A loop proline with an arginine close on either side lay at the centre of the site on the target, a DUF4326 domain-containing protein, where a 71-residue minibinder was modelled. All structures and effects on binding were computed, not measured.

Target sequence: MKPVRVQLSRKKGWKLPPNTVSVARPGRWGNPFSVAPDAVPGTPVGTRYTAMPSVAEAVAAYRRWLEASPEGQQLAAQAREALRGKNLSCWCPLDGPCHAEVLLDIANR

Starting binder: SMEELLSRMIRWNKEEIIDTFEEYKEEKEILGADSPQMLEITEFFKPDVKETKAYIKLLKILLEEVRKANQ

Computed backbone of the complex, before any changes:
Amino acid sequence: MKPVRVQLSRKKGWKLPPNTVSVARPGRWGNPFSVAPDAVPGTPVGTRYTAMPSVAEAVAAYRRWLEASPEGQQLAAQAREALRGKNLSCWCPLDGPCHAEVLLDIANR
Amino acid sequence: SMEELLSRMIRWNKEEIIDTFEEYKEEKEILGADSPQMLEITEFFKPDVKETKAYIKLLKILLEEVRKANQ
Repeated sequence: MKPVRVQLSRKKGWKLPPNTVSVARPGRWGNPFSVAPDAVPGTPVGTRYTAMPSVAEAVAAYRRWLEASPEGQQLAAQAREALRGKNLSCWCPLDGPCHAEVLLDIANR
Repeated sequence: SMEELLSRMIRWNKEEIIDTFEEYKEEKEILGADSPQMLEITEFFKPDVKETKAYIKLLKILLEEVRKANQ
């Protein structure tokens, strides 16, 4: 069975499905490329985030970072160990871009 | 300008704290405060908030110095 994205819901009574890990920020799996449309792209937001102009650009930057940087490669290795075979949930609409798709890809190769 | 850039940086860092704290609270309600996933999220989140608040304080100091220089 292939793991999938799950959308987190604020509806009362909604629960995380079994075999599912939240990858939404502010946890460790959150995308460090944060959408800040009023920011100068590439500037820091706090100590953990880099400003990006859109979700799609933030996801693309995340993929490049995971593949190319020493820090990103370490997180990718951790994802393969911890997230393999697990559904991944975030707030993002399922029909749009989300860093959860990047983590699914990397963790289940 | 430097003054305008610093003012915008302070604003979006403040907005980031608000957004991430709301996300934290929402996940805690969904996952349960004592769940293993939520305990891990809490330990990751606490130092991030503390560090971002310190960053905002430094930006405000720098903004004040820029305003003094422009007078």

Two binder helices met over this proline, target P26. Helix 1 ran from target D38 past R25 to R10, W14 and W91, while helix 2 ran from the target's T20–S22 strand past R28 to G46–R48. Each variant was made from, and compared with, the best design up to that point, termed the reference. Swaps always denote binder residues.

For E16→F with I30→K, predicted binding persisted essentially unchanged from the starting reference. F16 gave up a salt bridge to target R25 and a hydrogen bond to S34, but lay against R25, V45 and Y49. K30 left target W91 and hydrogen-bonded to the backbone of S9 and K11. Gains may have offset losses, and neither swap was kept.

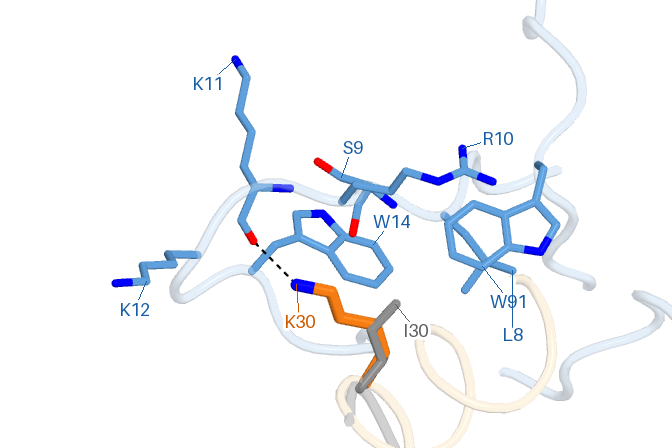
I30→K, with the old side chain in gray, the new one in orange, and target residues including S9, K11, W14 and W91 in blue. Throughout, dashed lines are the polar contacts of just the one model drawn; the text goes by what most predictions agree on, which may be fewer bonds.

Binding was examined for E16→V with Y24→R, and the computed result was a loss relative to the reference. V16 still met target V45 and Y49 but no longer reached R25 or S34, and R24 only grazed target P26, where the tyrosine had rested. Either loss could have been responsible.

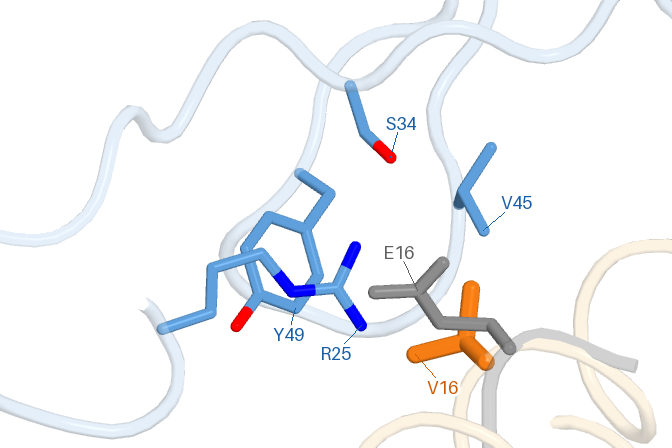
E16→V beside target R25, S34, V45 and Y49.

When E27→W and T52→A were considered together, predicted affinity was sharply lowered. E27 had hydrogen-bonded to target S22, and T52 had lain against target G46. The variant could not be placed reliably on the target, so crowding by the large indole remained a conjecture.

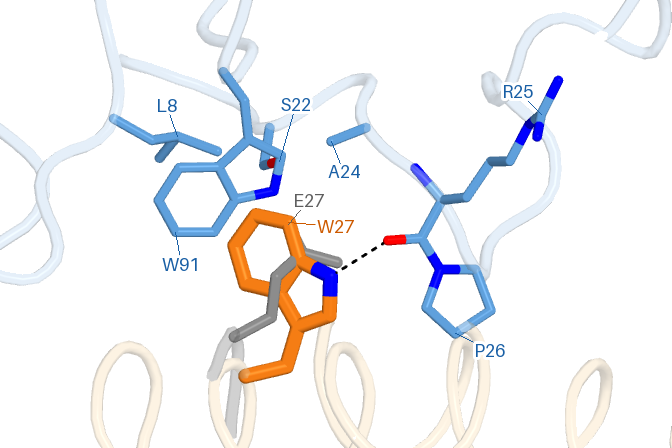
E27→W among target L8, S22, A24, P26 and W91.

With E4→K and E27→W, the binder was predicted to grip the target far worse, and again no dependable complex emerged. Binder E4 had made no lasting target contact. Suspicion therefore fell on the tryptophan shared with the preceding variant, although it was never tested alone.

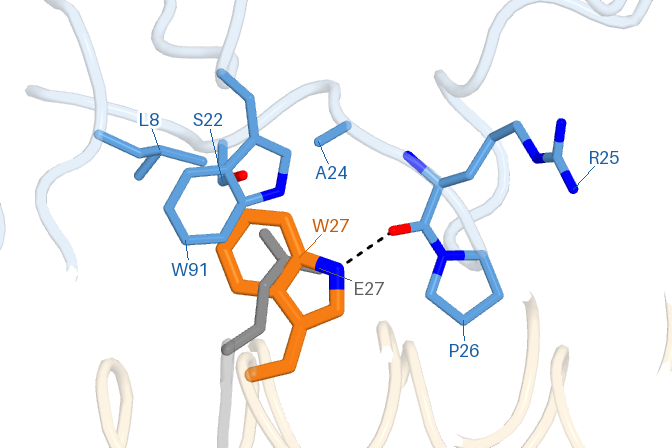
E27→W near target S22, R25, P26 and W91.

For E23→S with E51→H, modelled binding stayed about level with the reference. S23 exchanged a salt bridge to target R25 for hydrogen bonds to the R25 backbone and to target W91, while H51 lost the glutamate's hydrogen bond to target T47. The serine's new bonds may have compensated, but the pair was not retained.

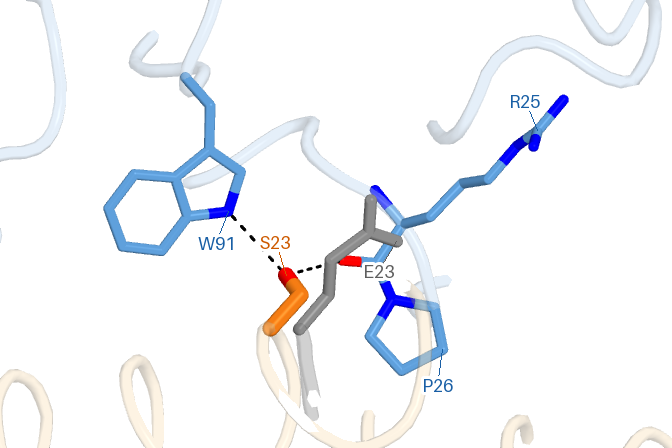
E23→S beside target R25, P26 and W91.

Examination of Q37→K with E51→T gave a large predicted loss of binding. Q37 had hydrogen-bonded to the backbone of target T20 and S22, and E51 to target T47; the new contacts could not be established. A glutamine amide both donates and accepts hydrogen bonds, suiting an exposed strand edge, whereas a lysine side chain only donates. Since position 51 tolerated other replacements, Q37→K was the likelier cause.

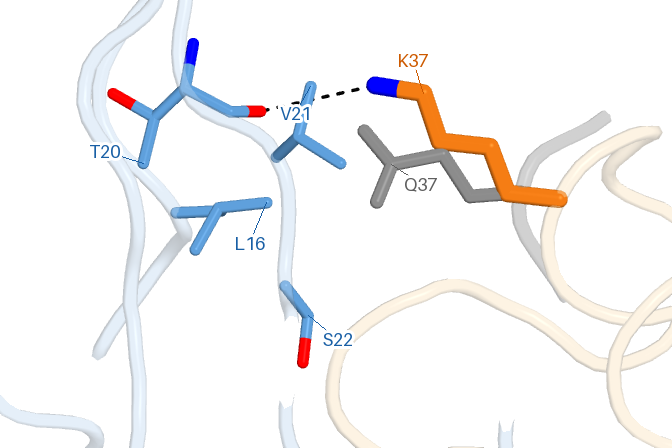
Q37→K with target L16, T20, V21 and S22.

In the case of R8→H with F44→Q, computed affinity was lowered. H8 lost the arginine's hydrogen bond to the backbone of target D38. F44 had covered target P26, G27, R28 and R48, whereas Q44 merely brushed P26. Removing a flat ring from this loop plausibly cost packing, though the two swaps were not separated.

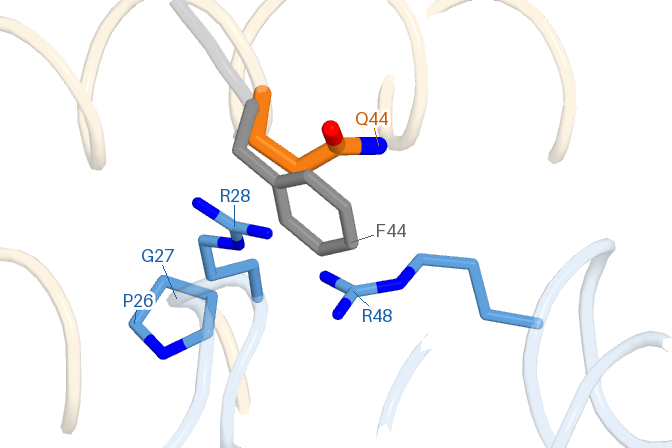
F44→Q beside target P26, G27, R28 and R48.

With E26→R and F44→Y, the modelled grip was about the same, and the reference stood. R26 gave up the salt bridge to target R10 but stayed against R10 and W91 and bonded to the backbone of S9 and K11, which may explain why charge reversal was tolerated. Y44 kept an aromatic ring over target G27 and R28.

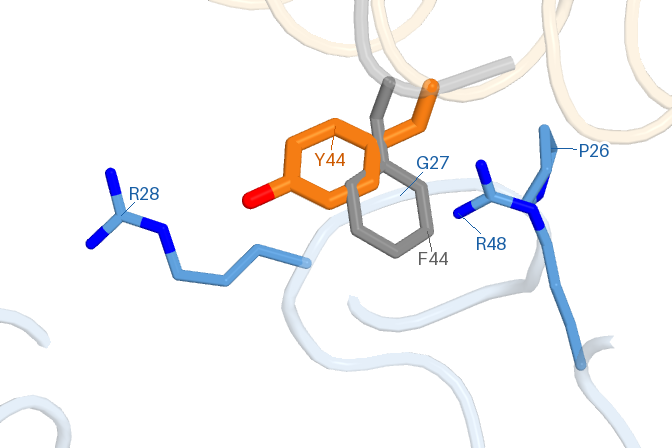
F44→Y with target P26, G27, R28 and R48.

For Y24→H with E40→F, predicted binding deteriorated severely. Y24 had rested on target P26, and E40 had formed a salt bridge with target R28 that phenylalanine could not supply. With no trustworthy structure for the variant, the loss could not be assigned to either swap.

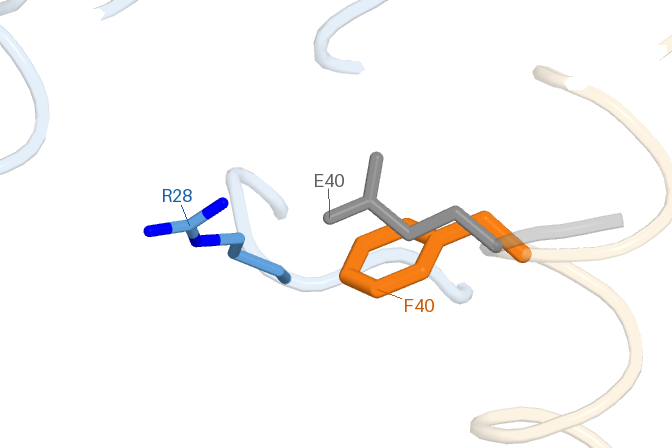
E40→F next to target R28.

Binding was assessed for R8→E with E27→F, and the prediction was a loss. E8 no longer held target D38, whose negative charge it shared. F27 traded the hydrogen bond to target S22 for packing against L8, S22, A24, P26 and W91, but binder Q37 lost its contacts with target T20 and V21. The ring may have filled its space at the expense of the neighbouring strand contact.

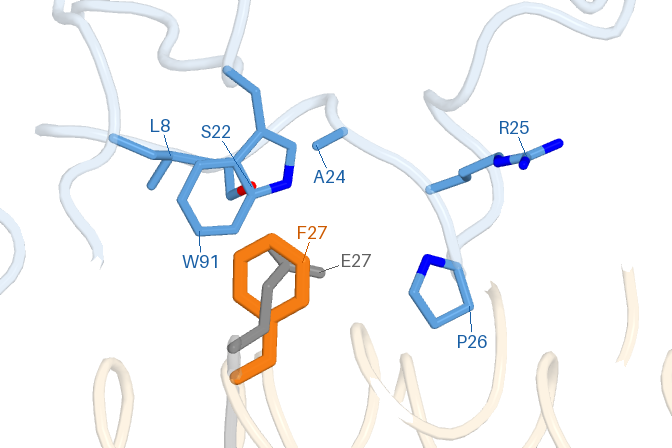
E27→F among target L8, S22, A24, P26 and W91.

When W12→N and E51→G were considered, predicted affinity was raised. W12 had lain across target D38, A39 and V45, whereas N12 met only A39, and G51 gave up the hydrogen bond to target T47. Binder D48 gained a bond to the T47 backbone, while binder Y55 left target G46. These mostly diminished contacts did not readily explain the gain. Both swaps entered the reference.

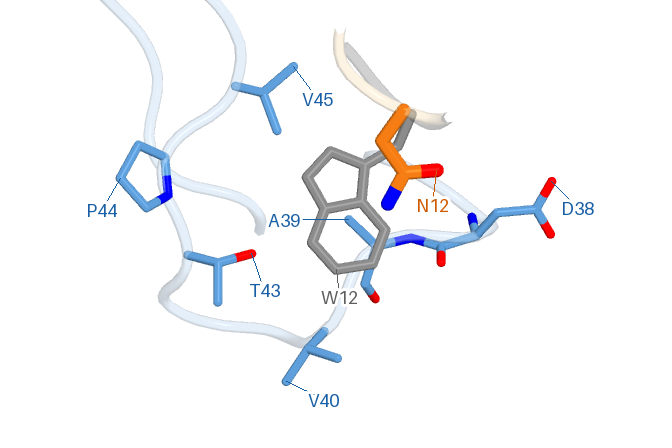
W12→N near target D38, A39 and V45.

With N12→A and E15→R, the binder was predicted to grip better than this new reference. A12 fitted against target D38 as well as A39, and binder R8 gained a bond to the A39 backbone. E15 had placed a negative charge near target D38; R15 scarcely reached that residue, but probably relieved the repulsion. Both swaps were carried forward, their separate shares unknown.

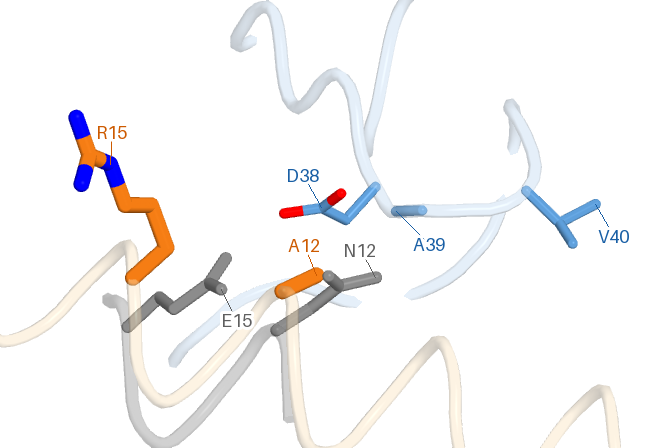
N12→A and E15→R beside target D38, A39 and V40.

For N13→S with F45→N, computed binding was essentially unaltered. S13 preserved the hydrogen bond to the backbone of target G46. N45 stayed against target P26 and added bonds to its backbone and to target R48. Losses elsewhere, including binder Q37's bond to target T20, may have cancelled these additions, and neither swap was adopted.

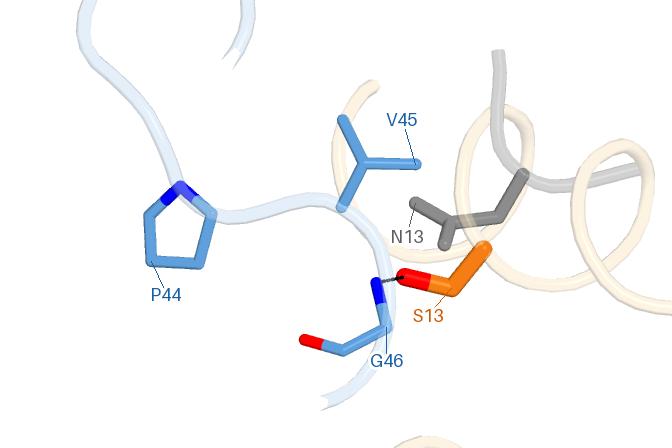
N13→S alongside target P44, V45 and G46.

Examination of D48→E with Y55→Q gave predicted parity with the reference. Like the aspartate, E48 engaged target T47 and R48, and it hydrogen-bonded to the backbone of both. Q55 replaced packing against target P44 with a bond to the G46 backbone. The richer polar network brought no evident benefit, perhaps because such bonds compete with water, and the variant was set aside.

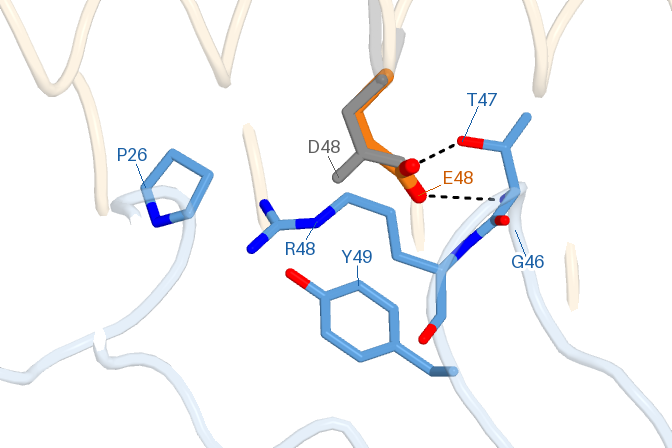
D48→E near target G46, T47, R48 and Y49.

In the case of R15→F with D48→N, expected affinity was neither clearly raised nor lowered, leaving the reference in place. F15, like the arginine, only skimmed target D38, and N48 remained bonded to target T47 while losing its packing against R48. A positive charge at binder position 15 thus seemed dispensable in this setting.

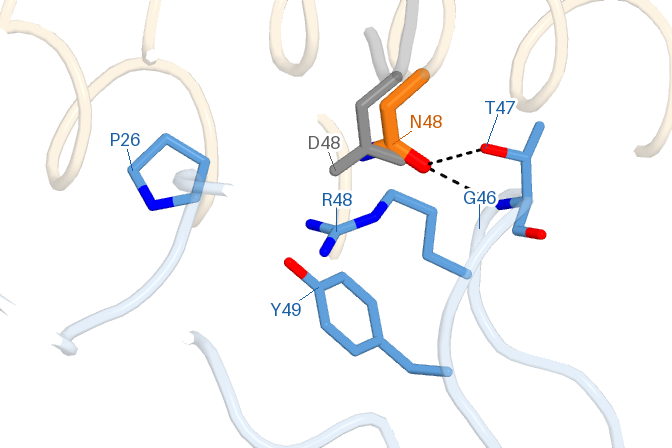
D48→N near target G46, T47, R48 and Y49.

With R8→V and E27→D, the modelled grip was worse. V8 still touched target V40 but lost the hydrogen bonds to the D38 and A39 backbone. D27, a methylene shorter than glutamate, no longer reached target S22. As in the F27 variant, binder Q37 lost its hold on target T20 and V21, suggesting that position 27 helped seat the binder on this strand, although both variants also lacked binder R8.

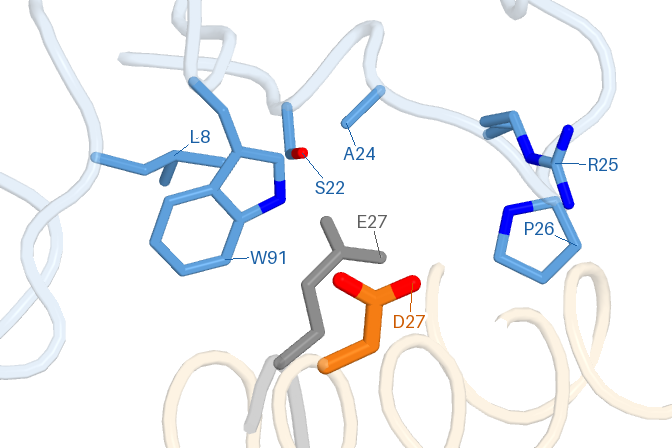
E27→D among target S22, A24, R25 and P26.

For E27→K with D48→Y, predicted binding improved. K27 kept the hydrogen bond to target S22, lay along S22 and A24, and bonded to the backbone of A24 and P26, as suits a flexible chain ending in an amine. Y48 gave up a hydrogen bond to target T47 but spread across G46, T47, R48 and Y49. Binder R15 also formed a salt bridge with target D38. Either swap could have driven the gain, and both were kept.

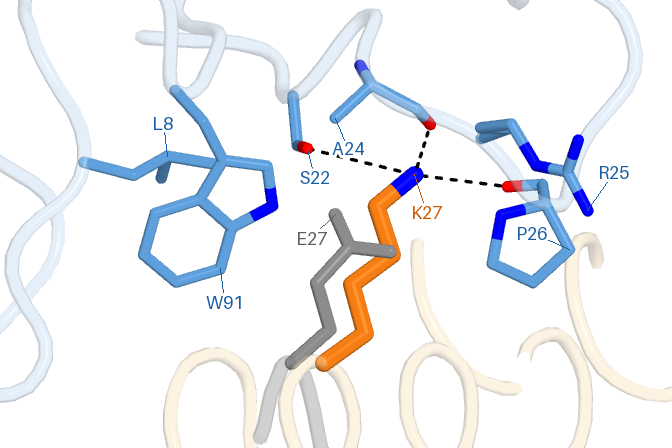
E27→K among target S22, A24, R25 and P26.

This variant was the best overall, with predicted binding far better than that of the start, from which it differed by W12→A, E15→R, E27→K, D48→Y and E51→G.

Final binder: SMEELLSRMIRANKREIIDTFEEYKEKKEILGADSPQMLEITEFFKPYVKGTKAYIKLLKILLEEVRKANQ

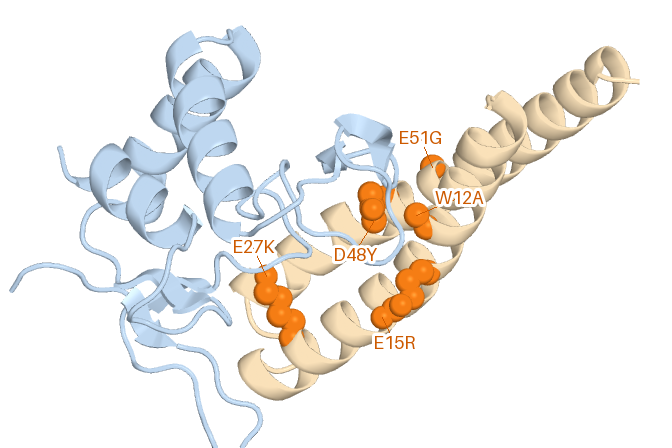
The final complex, with the target in pale blue, the binder in pale orange, and side chains that differ from the start as orange spheres.

Because swaps were made in pairs, the preferences at single positions remained inferences. At the centre, the predictions favored slender polar side chains able to reach the target's T20–P26 stretch: lysine at binder position 27 and glutamine at 37. Around target P26 and R28 they favored keeping binder Y24, an aromatic ring at 44 and glutamate at 40. Binder position 16 fared best when it reached target R25, by salt bridge or by ring packing, while positions 23, 26, 30 and 45 accepted polar replacements that bonded to the target backbone.

Toward the target's D38–Y49 stretch, the predictions favored a small residue at binder position 12, a non-acidic one at 15, tyrosine at 48 and glycine at 51. They argued against bulky rings or a short aspartate at 27, lysine at 37, glutamine at 44, and replacing Y24 and E40 together. Every variant lacking binder R8 also had weaker predicted binding, so that arginine was best left in place, with acidic side chains kept away from target D38.